The starting design is a nanobody that lays its CDR3 loop across the strands of a bacterial glyoxalase, while CDR2 and the nearby framework meet the target's loops.

Target sequence: MLVTDRILRLYTDKEKFDSTIAFYEIIQGTACEMRFDIAERDIKGAKIGGVIILSGDKEALDPVREIEAIFYVDSLDEFEPWLKENGAEIVHGPHSNAFGKNMMVRNPDGLMVEYFEAKTDN

Starting nanobody: ELQLVESGGGLVQAGGSLTVSCAASGFTVSENDMGWSRQAPGKERELVARISPDGSKGEEDTVKGRFTISRDNAKNTLYLQMNSLKPEDTAMYYCARVNLFLREPYYWGQGTQVTVSG

Numbering runs sequentially along each chain, not by an antibody scheme. In CDR3, the binder's Phe101 rests on target Met34, Phe36, Lys47 and Ile52, and its Arg103 lies against target Phe99 and Phe116 while forming a salt bridge with Glu114. Binder Leu47 and Arg50 hold the target loop at Ala98 and Phe99.

Every structure here is modelled, and every binding outcome is a prediction from those models, not a measurement. Each step modifies the reference, the best design so far, and its replacements carry forward only if predicted binding improves.

## Step 1: R103I

What happens when isoleucine replaces Arg103 in CDR3?

Prediction: Binding is much weaker with R103I. The variant has no reliable modelled placement, so its contacts are unknown. A short hydrocarbon side chain cannot reproduce arginine's salt bridge to target Glu114, which may explain the loss.

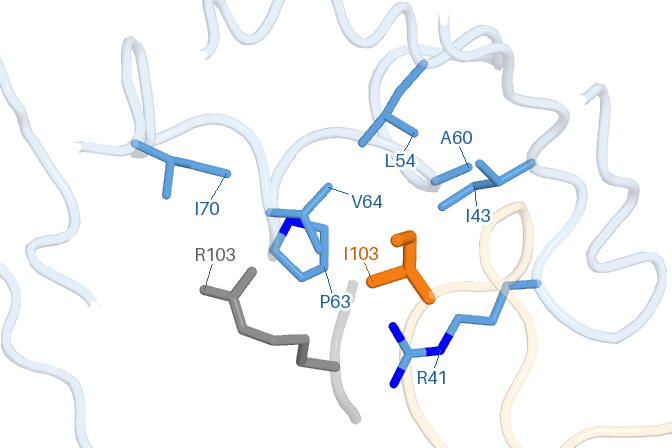
R103I is overlaid on the earlier pose near target Arg41, Val64 and Ile70, with the old side chain gray, the new one orange and target residues blue. Each close-up shows one of several predicted models, with close polar atoms joined by dashes; the text follows the consensus of the predictions, so the two can differ.

## Step 2: E104Q

Does the neighboring CDR3 glutamate need its charge?

Prediction: E104Q leaves binding about the same and is not kept. The salt bridge to target Arg41 becomes a hydrogen bond. Elsewhere, binder Arg97 loses its salt bridge to target Glu40, while binder Arg103 gains a hydrogen bond to target Tyr72. These changes may roughly cancel.

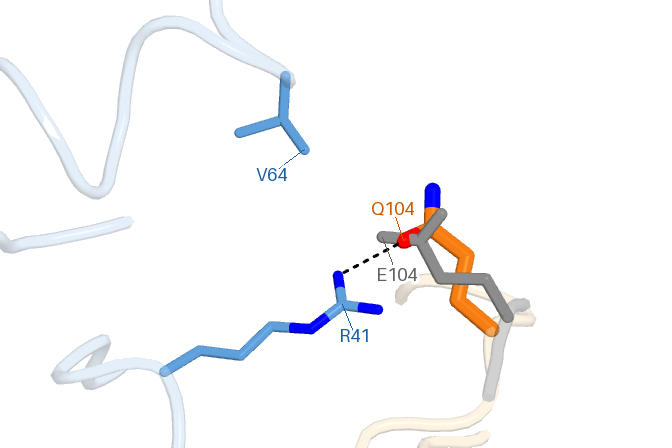
E104Q is shown beside target Arg41 and Val64.

## Step 3: L100K

How does lysine fare in place of CDR3's Leu100?

Prediction: L100K binds more strongly and becomes the reference. Leucine sits against target Phe99, whereas lysine only grazes that ring and Met34. Binder Arg103 gains a hydrogen bond to target Tyr72, which may help, but the lysine's own contacts do not explain the gain.

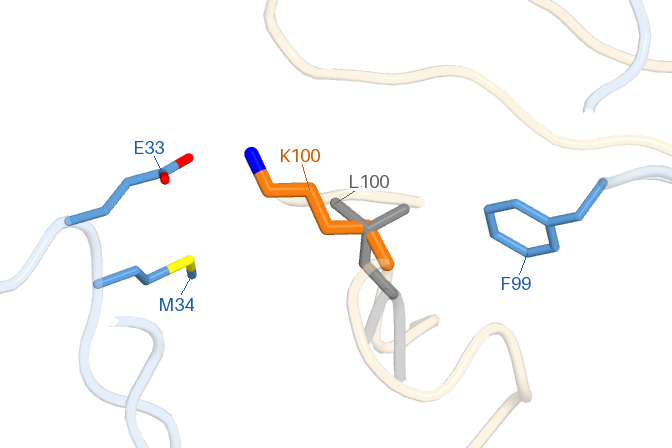
L100K appears with target Glu33, Met34 and Phe99.

## Step 4: V29I/K57T

What comes of pairing isoleucine in CDR1 with threonine in CDR2?

Prediction: Binding is stronger with V29I/K57T, and both replacements carry forward. Binder Lys57 only brushes target Asp121, but Thr57 hydrogen-bonds with target Asn122, including backbone to backbone. Binder Glu59 also gains a hydrogen bond to Asn122. Position 29 makes no lasting target contact either way, so threonine looks the likelier contributor, though neither replacement is tested alone.

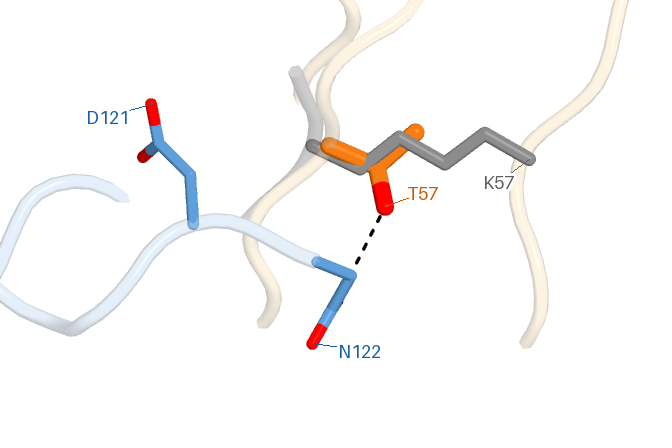
K57T is shown with target Asp121 and Asn122.

## Step 5: G58Y

What does a tyrosine ring do in place of CDR2's Gly58?

Prediction: G58Y weakens binding. Glycine scarcely meets target Ala98 and Asn122, while tyrosine lies against Lys119, Thr120 and Asp121. Binder Glu59 gains a backbone hydrogen bond to target Lys119, but binder Lys64 now sits near that same positive residue, and binder Arg50 loses its salt bridge to target Asp121. The electrostatic cost seems to outweigh the added packing.

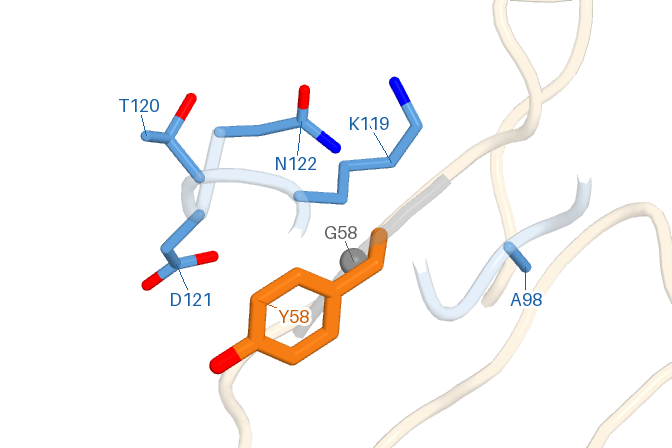
G58Y appears alongside target Lys119, Thr120 and Asp121.

## Step 6: R50Y/R103P

What if arginines in CDR2 and CDR3 become tyrosine and proline?

Prediction: R50Y/R103P binds far more weakly. Tyr50 still touches target Ala98 and Phe99, but lacks arginine's hydrogen bond to the Ala98 backbone and its salt bridge to Asp121. Pro103 leaves target Tyr72, Phe99, Glu114 and Phe116 for Arg9, Arg41 and Val64, and binder Glu104 loses its salt bridge to Arg41. Both sites give up polar contacts, so neither takes the blame alone.

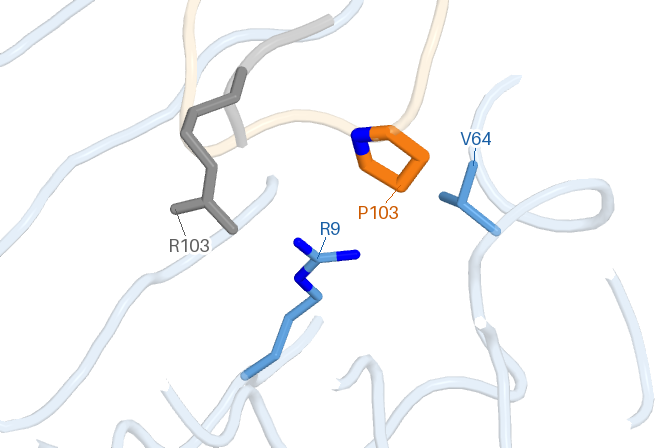
R103P is shown near target Arg9 and Val64, with the old binder overlaid on the new pose.

## Step 7: R103H

Can histidine stand in for the binder's Arg103?

Prediction: Binding is essentially unchanged with R103H, so arginine stays. Histidine retains the contacts with target Phe99 and Phe116 and the hydrogen bond to Tyr72, and reaches Glu114 through a hydrogen bond instead of a salt bridge. It also rests against Tyr72 and adds a backbone hydrogen bond to target Asn97. A polar ring can apparently satisfy the same partners.

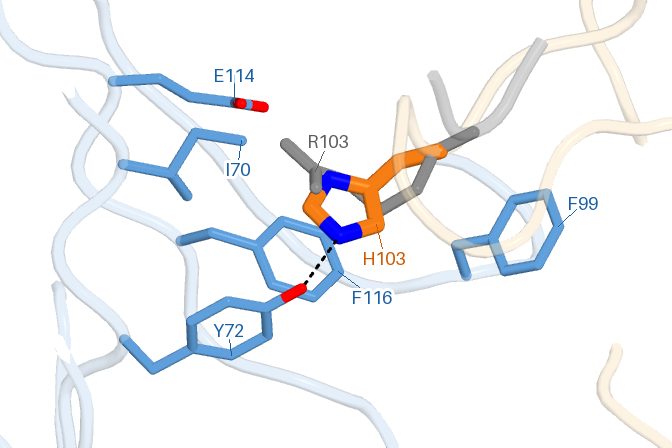
R103H sits among target Tyr72, Phe99, Glu114 and Phe116.

## Step 8: F101I

How does a branched side chain compare with the ring of CDR3's Phe101?

Prediction: F101I strengthens binding and joins the reference. Both residues contact target Met34, Phe36 and Lys47, but isoleucine reaches Ile52 where the reference's phenylalanine touches Glu33. Binder Glu60 also picks up target Ser96. The branched shape plausibly fits this largely hydrophobic patch more snugly.

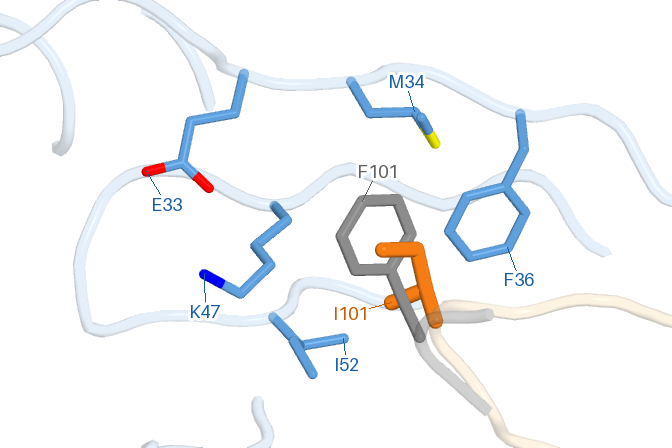
F101I is drawn with target Glu33, Met34, Phe36, Lys47 and Ile52.

## Step 9: R103K

Is one positive side chain as good as another at binder position 103?

Prediction: Binding is weaker with R103K. Lysine preserves the salt bridge to target Glu114 and the packing against Phe99 and Phe116, but drops the hydrogen bond to Tyr72. Arginine's broad guanidinium group seems better able to serve both polar partners at once.

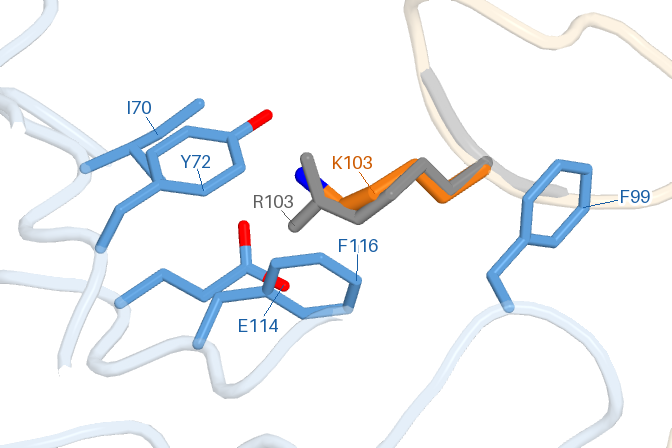
R103K appears with target Tyr72, Phe99, Glu114 and Phe116.

## Step 10: R103E

What does reversing the charge at that position do?

Prediction: R103E makes binding much weaker. Glutamate still hydrogen-bonds to target Tyr72 and touches Phe99 and Phe116, but the salt bridge is gone, and binder Lys100 slips off target Met34. Placing an acid near the target's Glu114 is probably unfavorable too.

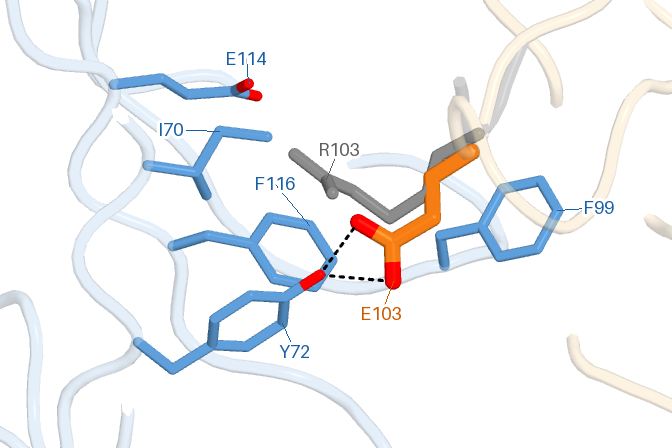
R103E is shown amid target Tyr72, Phe99, Glu114 and Phe116.

## Step 11: N99Y/R103I

How does CDR3 respond to tyrosine at 99 together with isoleucine at 103?

Prediction: Much weaker binding follows from N99Y/R103I. In the reference, binder Asn99 nestles against target Phe36 and Ile38, but the variant yields no trustworthy pose to compare. R103I is already damaging in the starting design, so the tyrosine's share is unclear.

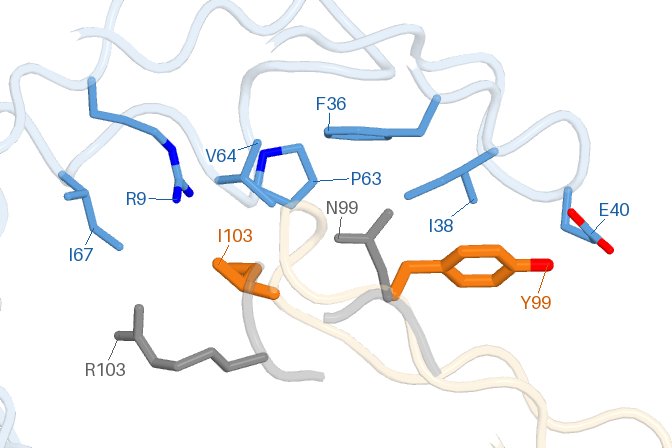
N99Y/R103I is overlaid on the earlier pose near target Arg9, Phe36, Ile38 and Val64.

## Step 12: S56D/N99I

What about aspartate in CDR2 combined with isoleucine in CDR3?

Prediction: S56D/N99I binds more weakly. Ile99 touches target Phe36 and Ile38, as asparagine does. Asp56, however, loses serine's hydrogen bond and packing with target Asp121, and binder Thr57 loses hydrogen bonds to target Asn122. Repulsion between the aspartates is a reasonable suspect, although the paired replacements cannot be separated.

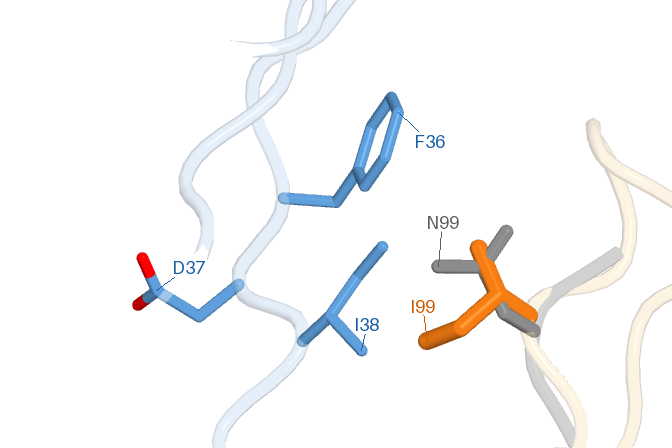
N99I is shown beside target Phe36, Asp37 and Ile38.

## Step 13: I101W

How does tryptophan suit binder position 101?

Prediction: Binding weakens with I101W. Tryptophan keeps target Met34, Phe36 and Lys47 but misses Ile52, and binder Lys100 loses its contact with Met34. The broad ring may be unable to settle where isoleucine does.

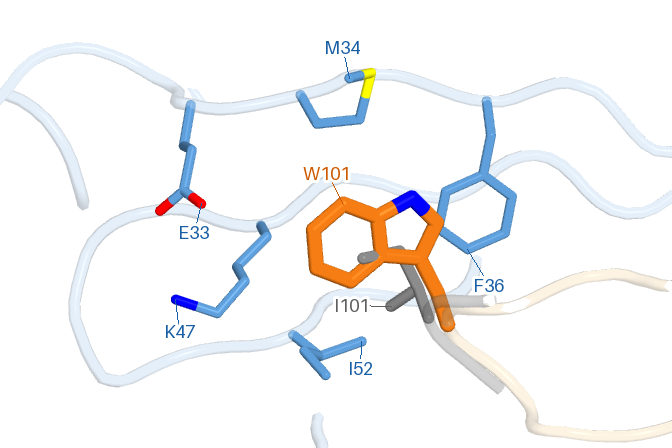
I101W appears with target Met34, Phe36, Lys47 and Ile52.

## Step 14: N99F

What if the binder's Asn99 becomes phenylalanine?

Prediction: N99F binds far more weakly. Asparagine's neighbors, target Phe36 and Ile38, might seem to welcome a hydrophobic ring, yet no dependable bound arrangement emerges. Crowding or a changed loop shape is possible, but there are no contacts to confirm either.

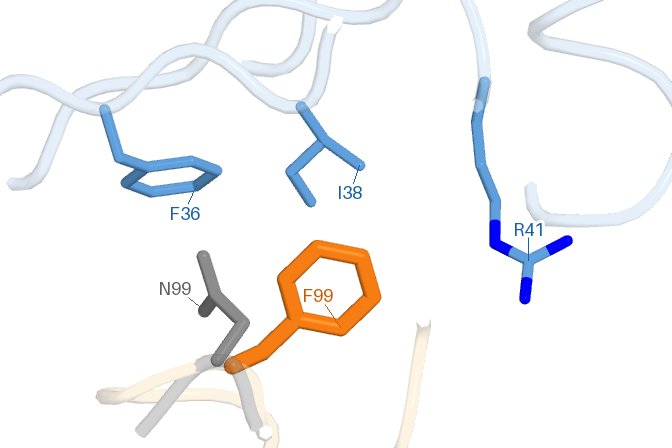
N99F is overlaid on the earlier pose beside target Phe36, Ile38 and Arg41.

## Step 15: I101L/R103Y

How do leucine and tyrosine perform together in CDR3?

Prediction: Binding is much weaker for I101L/R103Y. Leu101 loses isoleucine's contact with target Ile52. Tyr103 sits among the target's aromatic rings and hydrogen-bonds to Tyr72, much as histidine does, but makes no bond to Glu114. Binder Asn99 and Tyr106 also lose target Ile38 and Glu40, respectively. Either replacement could contribute.

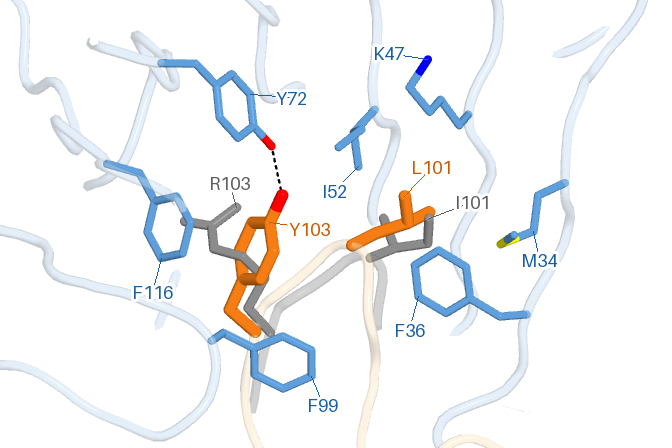
I101L/R103Y is drawn with target Phe36, Ile52, Tyr72, Phe99 and Phe116.

## Step 16: I101A

What is the effect of trimming binder Ile101 to alanine?

Prediction: I101A gives weaker binding. Alanine reaches only target Phe36, giving up Met34, Lys47 and Ile52. A lone methyl group probably leaves the patch underfilled.

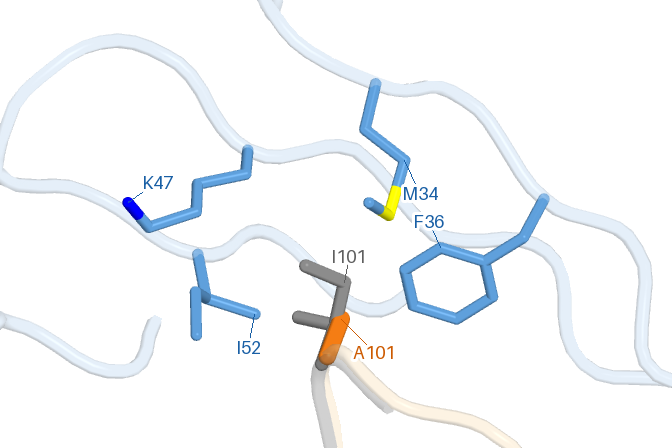
I101A is shown with target Met34, Phe36, Lys47 and Ile52.

## Step 17: Y106F

Does the hydroxyl of CDR3's Tyr106 matter?

Prediction: Binding holds about steady with Y106F, and the reference keeps tyrosine. Both rings lie against target Ile38 and Glu40, suggesting that the hydroxyl adds little.

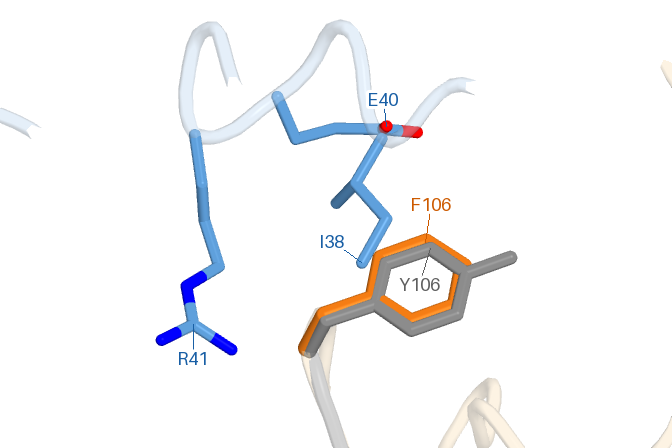
Y106F appears next to target Ile38, Glu40 and Arg41.

## Step 18: R103Q

Can a neutral amide do the work of binder Arg103?

Prediction: R103Q leaves binding much weaker. Glutamine still meets target Phe99 and Phe116 but bonds to neither Tyr72 nor Glu114. Packing alone appears insufficient here.

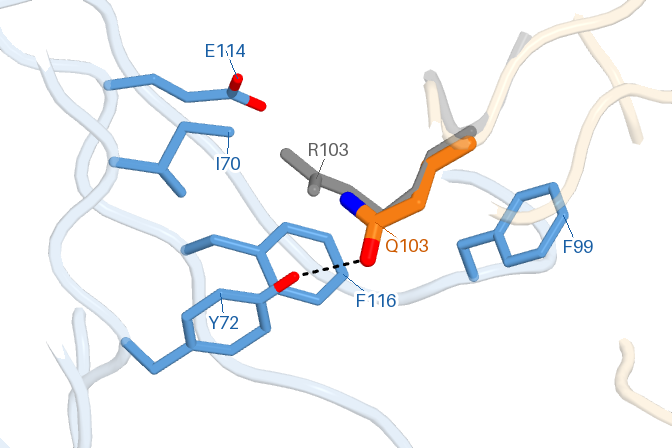
R103Q is drawn among target Tyr72, Phe99, Glu114 and Phe116.

## What the predictions favor

The best design is V29I/K57T/L100K/F101I, with a confidently modelled interface and much stronger predicted binding than the start.

Final nanobody: ELQLVESGGGLVQAGGSLTVSCAASGFTISENDMGWSRQAPGKERELVARISPDGSTGEEDTVKGRFTISRDNAKNTLYLQMNSLKPEDTAMYYCARVNKILREPYYWGQGTQVTVSG

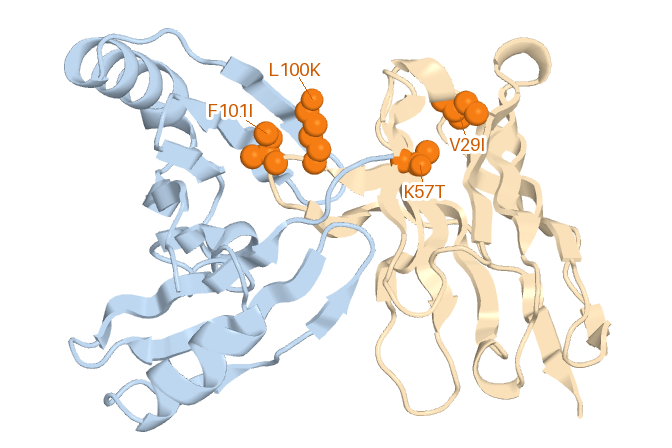
The whole complex shows the target in pale blue, the binder in pale orange and the V29I/K57T/L100K/F101I side chains as orange spheres.

At binder position 103, the predictions favor a side chain that lies against target Phe99 and Phe116 while bonding to both Tyr72 and Glu114. Arginine does this, and histidine fares about as well. Lysine falls short, and isoleucine, glutamate and glutamine fall far short.

Elsewhere in CDR3, position 101 favors isoleucine, a medium, branched hydrophobe that reaches target Ile52, over aromatic rings or alanine. Lysine is preferred to leucine at 100, and either tyrosine or phenylalanine serves at 106. Position 99 is best left as asparagine, with bulky rings avoided.

Outside CDR3, the favored design keeps binder Leu47 and Arg50 on target Ala98 and Phe99, with small polar side chains at 56 and 57 hydrogen-bonding to target Asp121 and Asn122. The predictions favor preserving that network, with glycine rather than tyrosine at binder position 58 and, more tentatively, no negative charge at 56.